User: The target is a winged helix-turn-helix domain-containing protein from Halobacteria: MSSTKDSPNTEDSGAYAEDSALTQLLGNGPKVSIIAAFLADPDPEFDYNVTEIADLAGVSRNTVYRHLDDLVDIGVIQKTRESGGSPRYKLNEDNAAAKRMAQLEWDLIDVLYEEE
The starting binder is a nanobody: QVQLQESGGGLVQPGGSLRLSCTASESFSDIYGMGWYRQISGKERELVARIGSWWDLTDYSDSVKGRFTITRDNTKNTVYLQMNSLKRGDTAVYYCNALVFERRTIRKIWGQGTQVTVSS

Modelled complex:
């Protein structure tokens, strides 16, 4: 078996948000974990459905449903499309708070991770 | 193993311009951002400019705002630092930096540095 791929769930801990700098600072409450999940992928144009958000954030789908509308209403998250009853979401680049959350993540990385 | 190669440093008169380049030795898909730090002799390394994967958001130190511009060319795996209106206080070794996400870990990768000297 190839261990160099490191795709098994055990090595990835199953949730990207658990390793993020943002959750290290603020804890892993549902809304913070959801935002951290969107910061995990460096491609800002990639959008996610509710199942993908739940997986990245390390929370249940029901938890995502409970909090996602608030994040959309505040404007940090935006709905990108709705097709076949499967809406998708991404960070909102037109929202100043979303931009500052992305830059905060970088500032935290500079503090929390060792130099190579 | 990813390496960064800087170029474009040199000697320039006050008020002059230089453009620094930093090219990654291999293409990589997990870069959170790239930037430039500098070390002025006798001082600690300080941020000059950075550009992030998130909407190409930039950040500049106050001392270079309005004079320096960072841009990224993803097709060449290269970032550029355009340095205009150079002052003697900009004399330093300039280091390219990249933040790379790999195996749930952020790695900071540094270039070898390129000297910029502003002198008449």
């Amino acid at each position: 078996m190839s261990s160099t791929k490191d795709s098994p769930n055990t090595e990835d801990s199953g949730a990207y948000a658990e390793d993020s700098a943002l959750t290290q600072l603020l804890g892993n409450g549902p809304k913070v974990s959801i935002i951290a999940a969107f910061l995990a992928d460096p491609d800002p144009e990639f959008d996610y459905n509710v199942t993908e958000i739940a997986d990245l954030a390390g929370v249940s789908r029901n938890t995502v449903y409970r909090h996602l509308d608030d994040l959309v209403d505040i404007g940090v998250i935006q709905k990108t499309r709705e097709s076949g009853g499967s809406p998708r979401y991404k960070l909102n680049e037109d929202n100043a708070a979303a931009k500052r959350m992305a830059q905060l993540e970088w500032d935290l990385i500079d503090v929390l991770y060792e130099e190579e | 193993q990813v390496q960064l190669q800087e170029s474009g440093g040199g000697l320039v008169q006050p008020g002059g311009s230089l453009r620094l380049s930093c090219t990654a030795s291999e293409s990589f898909s997990d870069i959170y951002g790239m930037g430039w730090y500098r070390q002025i002799s006798g001082k600690e390394r300080e941020l000059v400019a950075r550009i992030g994967s998130w909407w190409d958001l930039t950040d500049y130190s106050d001392s270079v705002k309005g004079r320096f511009t960072i841009t990224r060319d993803n097709t060449k795996n290269t970032v550029y630092l355009q340095m205009n209106s150079l002052k003697r206080g900009d004399t330093a070794v300039y280091y390219c930096n990249a933040l790379v996400f790999e195996r749930r870990t952020i790695r900071k990768i540094w270039g070898q540095g390129t000297q910029v000297t502003v002198s008449s």
How does it sit?

Model: All structures and outcomes here come from prediction, so real binding may differ. Numbering runs sequentially along each chain, without an antibody scheme.

In CDR2, the binder's W54 packs against target F38, L39, P44, L91 and A102, with W55 alongside. Binder R50 lies on target W106 and forms salt bridges with D107 and D110. In CDR1, Y32 meets target P42 and I109, while CDR3 reaches both ends of the target chain. From here on, substitutions are in the binder, and the residues they contact are the target's.

User: What about I to S at position 106, in CDR3? The isoleucine packs against target I109 and Y113.

Model: This is predicted to be neutral, so the starting design remains the current lead. Serine keeps Y113 and loses I109, suggesting that contact is dispensable.

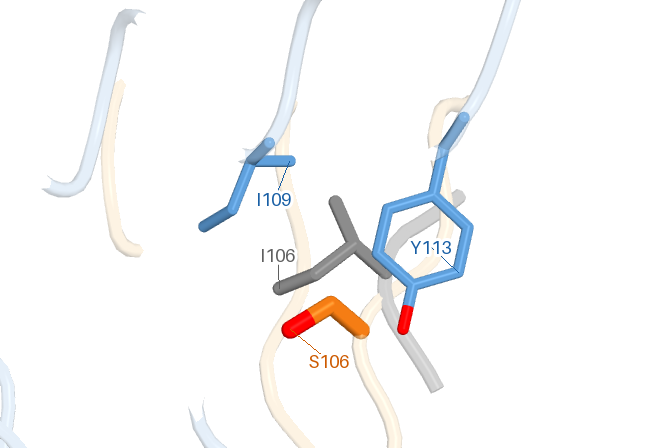
I to S at position 106 beside target I109 and Y113, with the old side chain gray, the new one orange and target residues blue. These views use one predicted model apiece and draw its polar contacts as dashes; only those that persist from model to model count as bonds in the text.

User: And M to Q at position 34, in CDR1, which only grazes W106?

Model: The substitution is predicted to be beneficial and is carried forward. Glutamine also just grazes W106, and binder S53 loses its hydrogen bond to the P42 backbone. The contacts don't explain the gain.

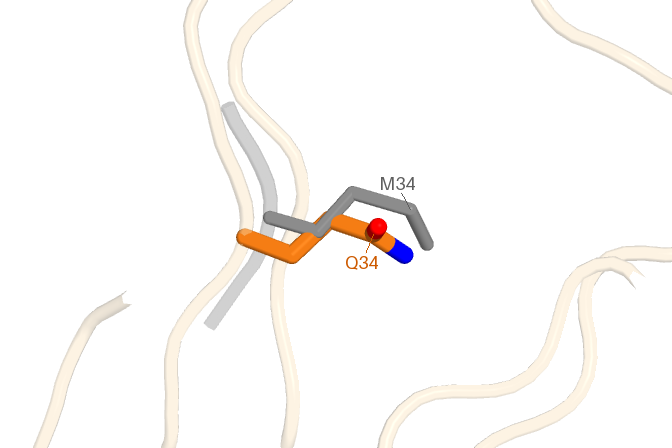
M to Q at position 34, with no target residue close enough to draw.

User: Take Y to N at position 32, W to Y at 55, L to I at 57 and F to Y at 101. Y32 packs on P42, E105 and I109; W55 on P44, L91, N92, E93, A98 and K99; L57 on K99 and Q103. F101 brushes Y16 and A40.

Model: The mutant is predicted to be strongly deleterious. N32, Y55 and Y101 form new hydrogen bonds, but N32 gives up the tyrosine's packing and Y55 loses P44 and A98. Polar contacts may be poor compensation for that aromatic coverage.

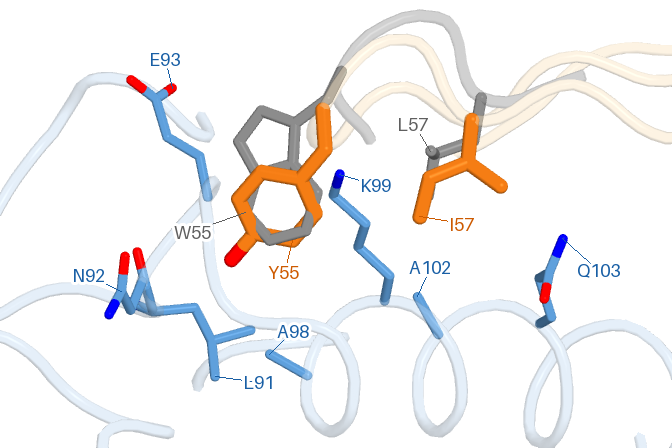
W to Y at position 55 and L to I at 57, near target L91, E93, K99 and Q103.

User: What about F to Y at position 101 alone, replacing that light touch on Y16 and A40?

Model: It is predicted to be neutral and is not kept. Tyrosine packs on Y16, apparently to little effect.

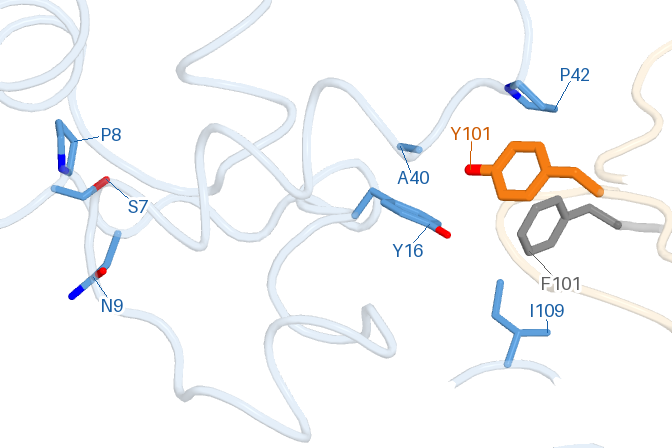
F to Y at position 101, near target Y16, A40 and I109.

User: Consider D to Y at position 30, Y to N at 32, I to L at 51 and L to F at 57. D30 hydrogen-bonds to N9 and sits near D41, I51 skims W106, and Y32 and L57 pack as before.

Model: Together they are predicted to be deleterious. N32 again trades packing for a bond to the L39 backbone, and F57 swaps K99 for W106. Binder W54 loses F38, L39 and A102, a plausible cost that no single substitution can be blamed for.

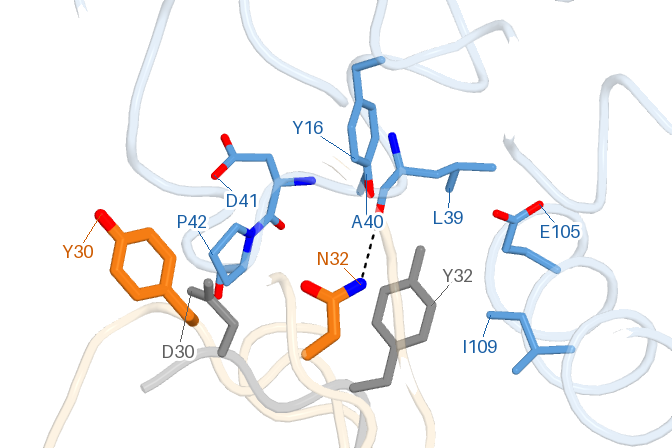
Y to N at position 32 and D to Y at 30, near target L39, D41 and P42.

User: How about I to R at position 51, S to G at 53, L to G at 99 and K to V at 108? I51 skims W106, and S53 skims P42 and P44. L99 packs on W106 and I109, while K108 salt-bridges D110 and bonds to the D110 and Y113 backbones.

Model: A strongly deleterious effect is predicted, and the model cannot place the binder reliably. Removing a hydrophobic side chain and a charge pair from the same target helix could be responsible.

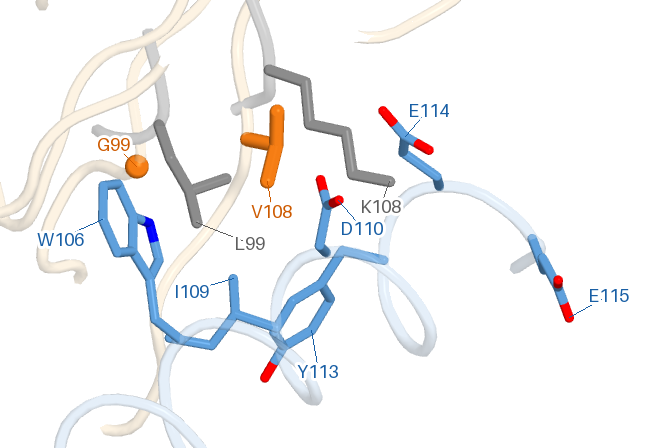
K to V at position 108 and L to G at 99, near target W106, I109 and D110.

User: And I to D at position 31, R to Q at 50, I to K at 106 and K to L at 108? I31 grazes P42, R50 meets W106 and D107, I106 covers I109 and Y113, and K108 pairs with D110.

Model: This mutant is predicted to be severely deleterious, with no trustworthy binding arrangement. It removes positive charges facing D107 and D110, which may matter on so acidic a surface.

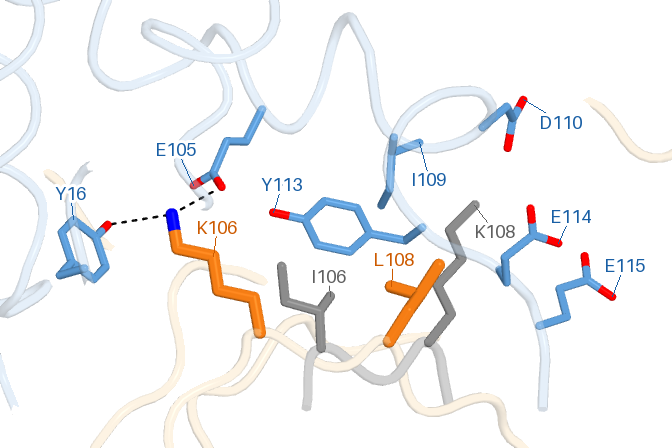
K to L at position 108 and I to K at 106, near target I109, D110 and Y113.

User: Try D to T at position 30, R to Y at 50, T to N at 105 and R to V at 107. D30 bonds to N9, R50 and R107 pair with target D107 and E116 respectively, and T105 has no stable contact.

Model: The set is predicted to be deleterious. Y50 still packs on W106, but both salt bridges go, as does the N9 bond. Lost charge pairing is a likely contributor.

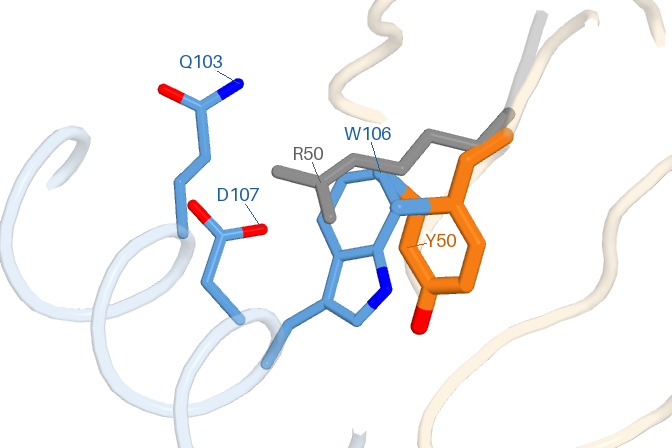
R to Y at position 50, near target Q103, W106 and D107.

User: What about L to I at position 99, which rests on W106 and I109?

Model: It is predicted to be beneficial, making this mutant the current lead. Isoleucine keeps both partners. Binder W54 gains a hydrogen bond to the L39 backbone, and K108 gains packing on I109 while losing its D110 salt bridge. The different branching may seat the neighboring loops better.

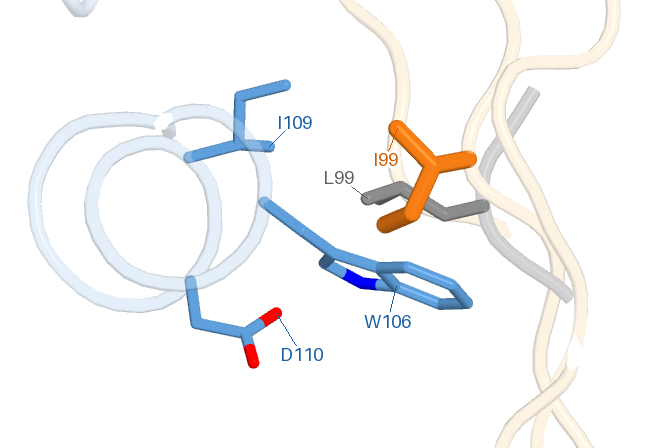
L to I at position 99, beside target W106, I109 and D110.

User: And G to S at position 52, in CDR2, which hardly reaches W106?

Model: The predicted effect is neutral, so the current lead stands. Serine packs on W106, so there seems to be room for a small side chain but little reward.

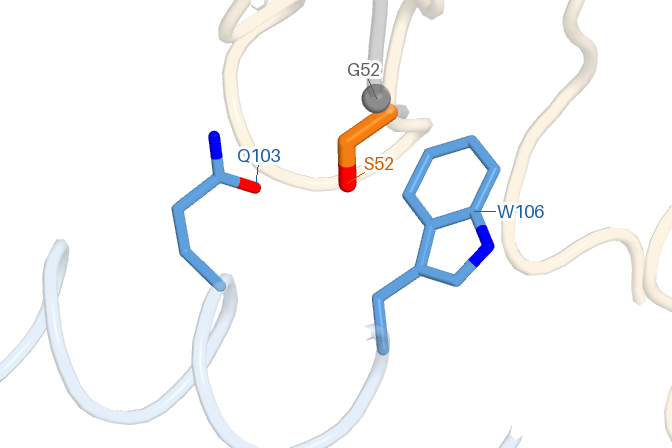
G to S at position 52, near target Q103 and W106.

User: Take Y to E at position 32, W to Y at 54, L to I at 57 and F to V at 101. Y32 covers P42, E105 and W106, W54 fills the patch around F38 and L39, L57 meets K99 and Q103, and F101 packs on A40 and I109.

Model: This is predicted to be strongly deleterious. E32 makes only glancing contacts, Y54 loses F38, P42, A102 and the L39 hydrogen bond, and V101 has no stable partner. Shrinking these aromatics together probably leaves hydrophobic surface uncovered.

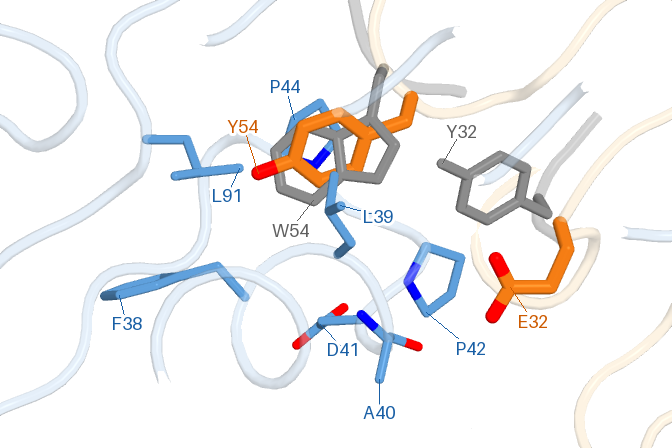
W to Y at position 54 and Y to E at 32, near target F38, L39 and P42.

User: Consider F to I at position 28, D to G at 30, G to S at 52 and F to Y at 101. F28 has no stable contact, D30 lies near D41, G52 skims W106, and F101 packs on A40 and I109.

Model: The combination is predicted to be beneficial and becomes the current lead. Y101 adds a hydrogen bond to E105, S52 packs on W106, and binder Y32 gains L39. G30 removes a like charge near D41, which may help. The substitutions at 52 and 101 were each neutral alone, though on different leads, so credit stays with the group.

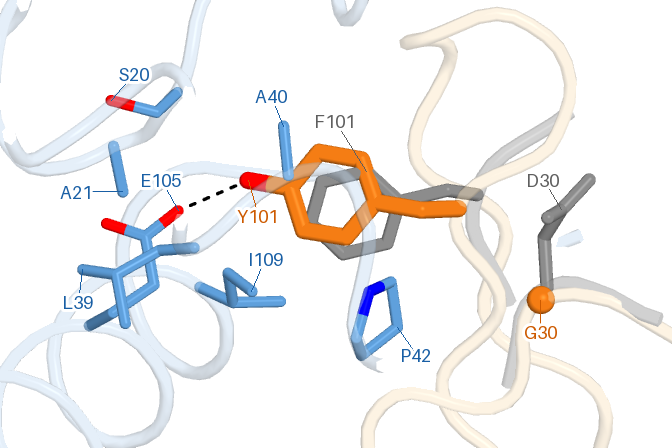
F to Y at position 101 and D to G at 30, near target A40, P42, E105 and I109.

User: What about Y to N at position 32 alone? The tyrosine packs on L39, P42, E105 and W106 and bonds to the A102 backbone.

Model: On its own it is predicted to be deleterious. Asparagine offers only a hydrogen bond to E105. The ring probably matters because it bridges the target's P42 loop and W106 helix.

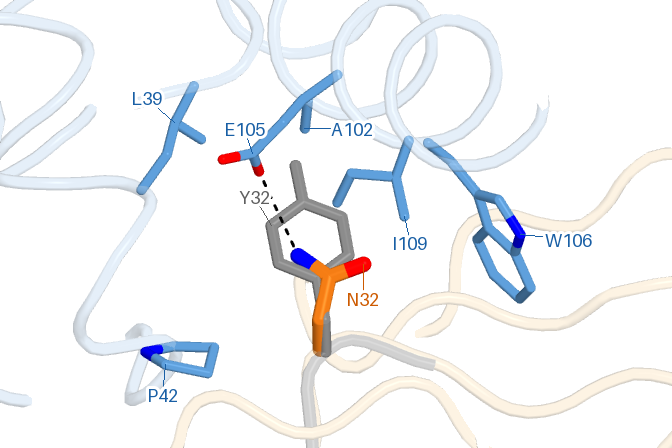
Y to N at position 32, among target L39, P42, A102, E105 and W106.

User: And Y to M at position 101, which packs on A40 and I109 and bonds to E105?

Model: That swap is predicted to be neutral and is not adopted. Methionine packs on A40 and E105, and binder W54 loses its L39 hydrogen bond. Neither that bond nor the tyrosine's appears essential.

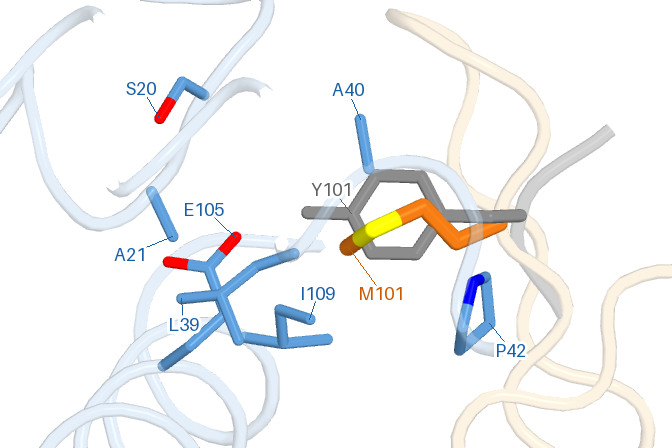
Y to M at position 101, near target A40, E105 and I109.

User: Try G to Y at position 30, I to M at 31, S to A at 53 and L to A at 57. The first three graze P42, and L57 packs on K99 and Q103.

Model: The predicted outcome is deleterious. The binder shifts, A57 scarcely reaches Q103, and binder Y32 leaves L39, A102 and E105 for Y16 and A40. Displacing that ring may be the cost.

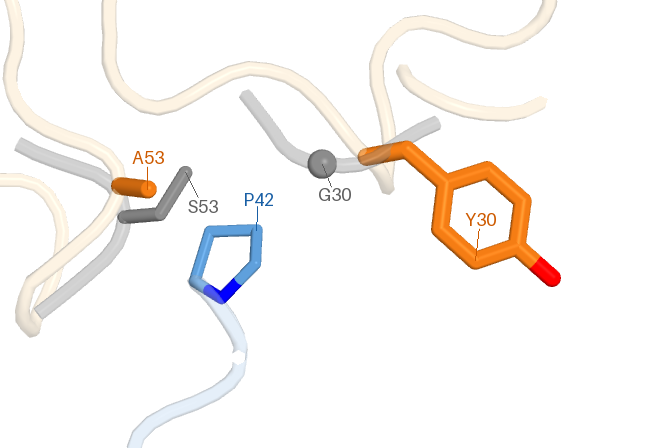
G to Y at position 30 and S to A at 53, near target P42.

User: How about G to S at position 30, Y to N at 32, Q to M at 34 and R to D at 103? G30 grazes P42, Y32 bridges loop and helix, Q34 skims W106, and R103 has no stable contact.

Model: These are predicted to be strongly deleterious. N32 holds only P42 and the A40 backbone. The mutant loses the ring and reverses the favorable change at 34, and those costs plausibly add up.

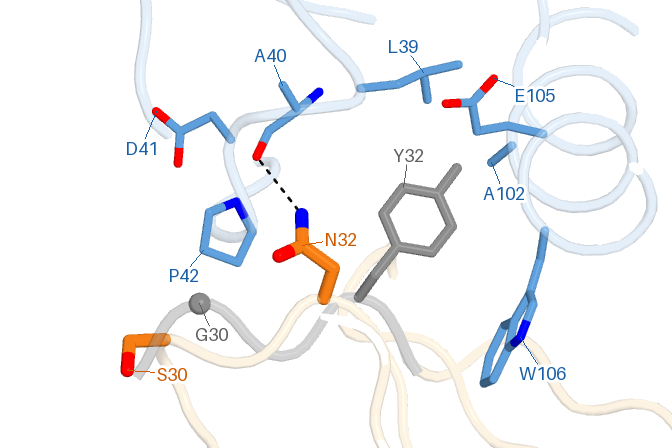
Y to N at position 32 and G to S at 30, near target A40, P42 and W106.

User: Take D to S at position 59, Y to H at 101, T to S at 105 and I to N at 106. D59 bonds to Q103, Y101 meets A40, E105 and I109, T105 has no stable partner, and I106 covers I109 and Y113.

Model: A large deleterious effect is predicted. S59 loses the Q103 bond, H101 packs on Y16 and A40, N106 loses Y113, and binder Y32 loses L39 and A102. Positions 101 and 106 tolerated single changes, so accumulated losses may explain it.

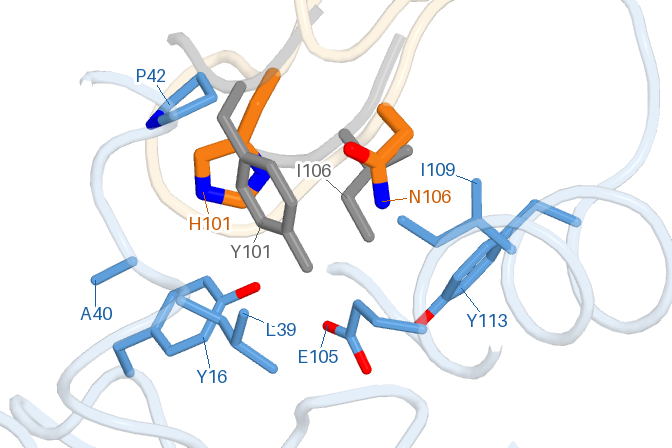
Y to H at position 101 and I to N at 106, near target Y16, A40, I109 and Y113.

User: And G to R at position 30, I to N at 51, Y to I at 101 and T to H at 105? G30 grazes P42, I51 skims W106, Y101 meets A40, E105 and I109, and T105 has no stable partner.

Model: The mutant is predicted to be strongly deleterious. R30 and I101 reach Y16, while binder Y32 loses L39 and P42 and W54 loses F38. The new contacts apparently cannot offset the disturbed aromatic packing.

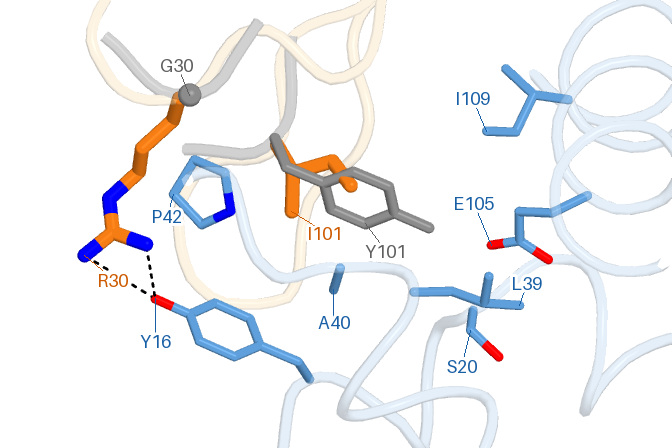
Y to I at position 101 and G to R at 30, near target Y16, A40 and P42.

User: Consider G to S at position 33, R to L at 50, L to V at 57 and Y to H at 101. G33 skims W106, R50 pairs with D107 and D110, L57 meets K99 and Q103, and Y101 bonds to E105.

Model: This is predicted to be severely deleterious, leaving the binder's placement uncertain. Losing the R50 salt bridges is a reasonable suspect, though that change is never isolated.

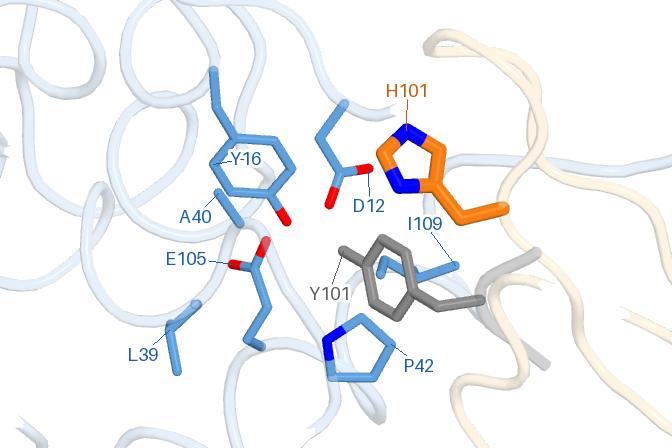
Y to H at position 101, near target Y16, A40, E105 and I109.

User: Which design is best overall?

Model: The current lead, which carries F to I at position 28, D to G at 30, M to Q at 34, G to S at 52, L to I at 99 and F to Y at 101. It is predicted to be far better than the start, with a confidently modelled interface: QVQLQESGGGLVQPGGSLRLSCTASESISGIYGQGWYRQISGKERELVARISSWWDLTDYSDSVKGRFTITRDNTKNTVYLQMNSLKRGDTAVYYCNAIVYERRTIRKIWGQGTQVTVSS

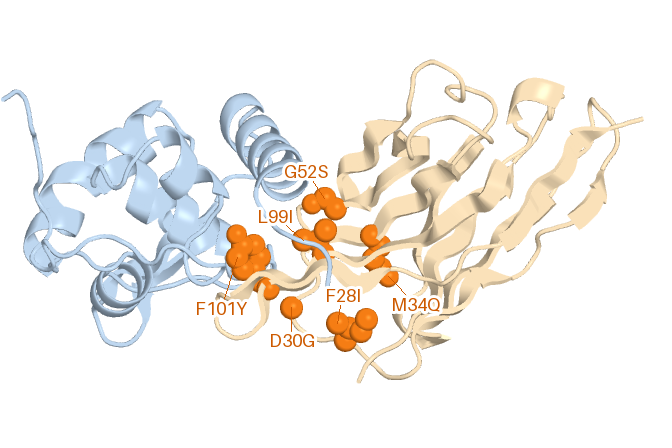
The final complex, with the target pale blue, the binder pale orange and side chains that differ from the start as orange spheres.

User: What does this target want from a binder?

Model: The predictions favor large aromatics on its hydrophobic surface: binder Y32 between target L39, P42 and W106, W54 against F38, L39 and A102, and W55 toward L91 and K99. They favor isoleucine over leucine at 99, against target W106 and I109, and glutamine over methionine at 34. Binder R50, K108 and R107 complement the acidic stretch from target D107 to E116, while L57 covers K99 and Q103. Positions 52, 101 and 106 allow some variation.

They disfavor small polar replacements for Y32. Shrinking the tryptophans, replacing L57 or removing those positive charges also looks risky, although that evidence comes only from combined substitutions.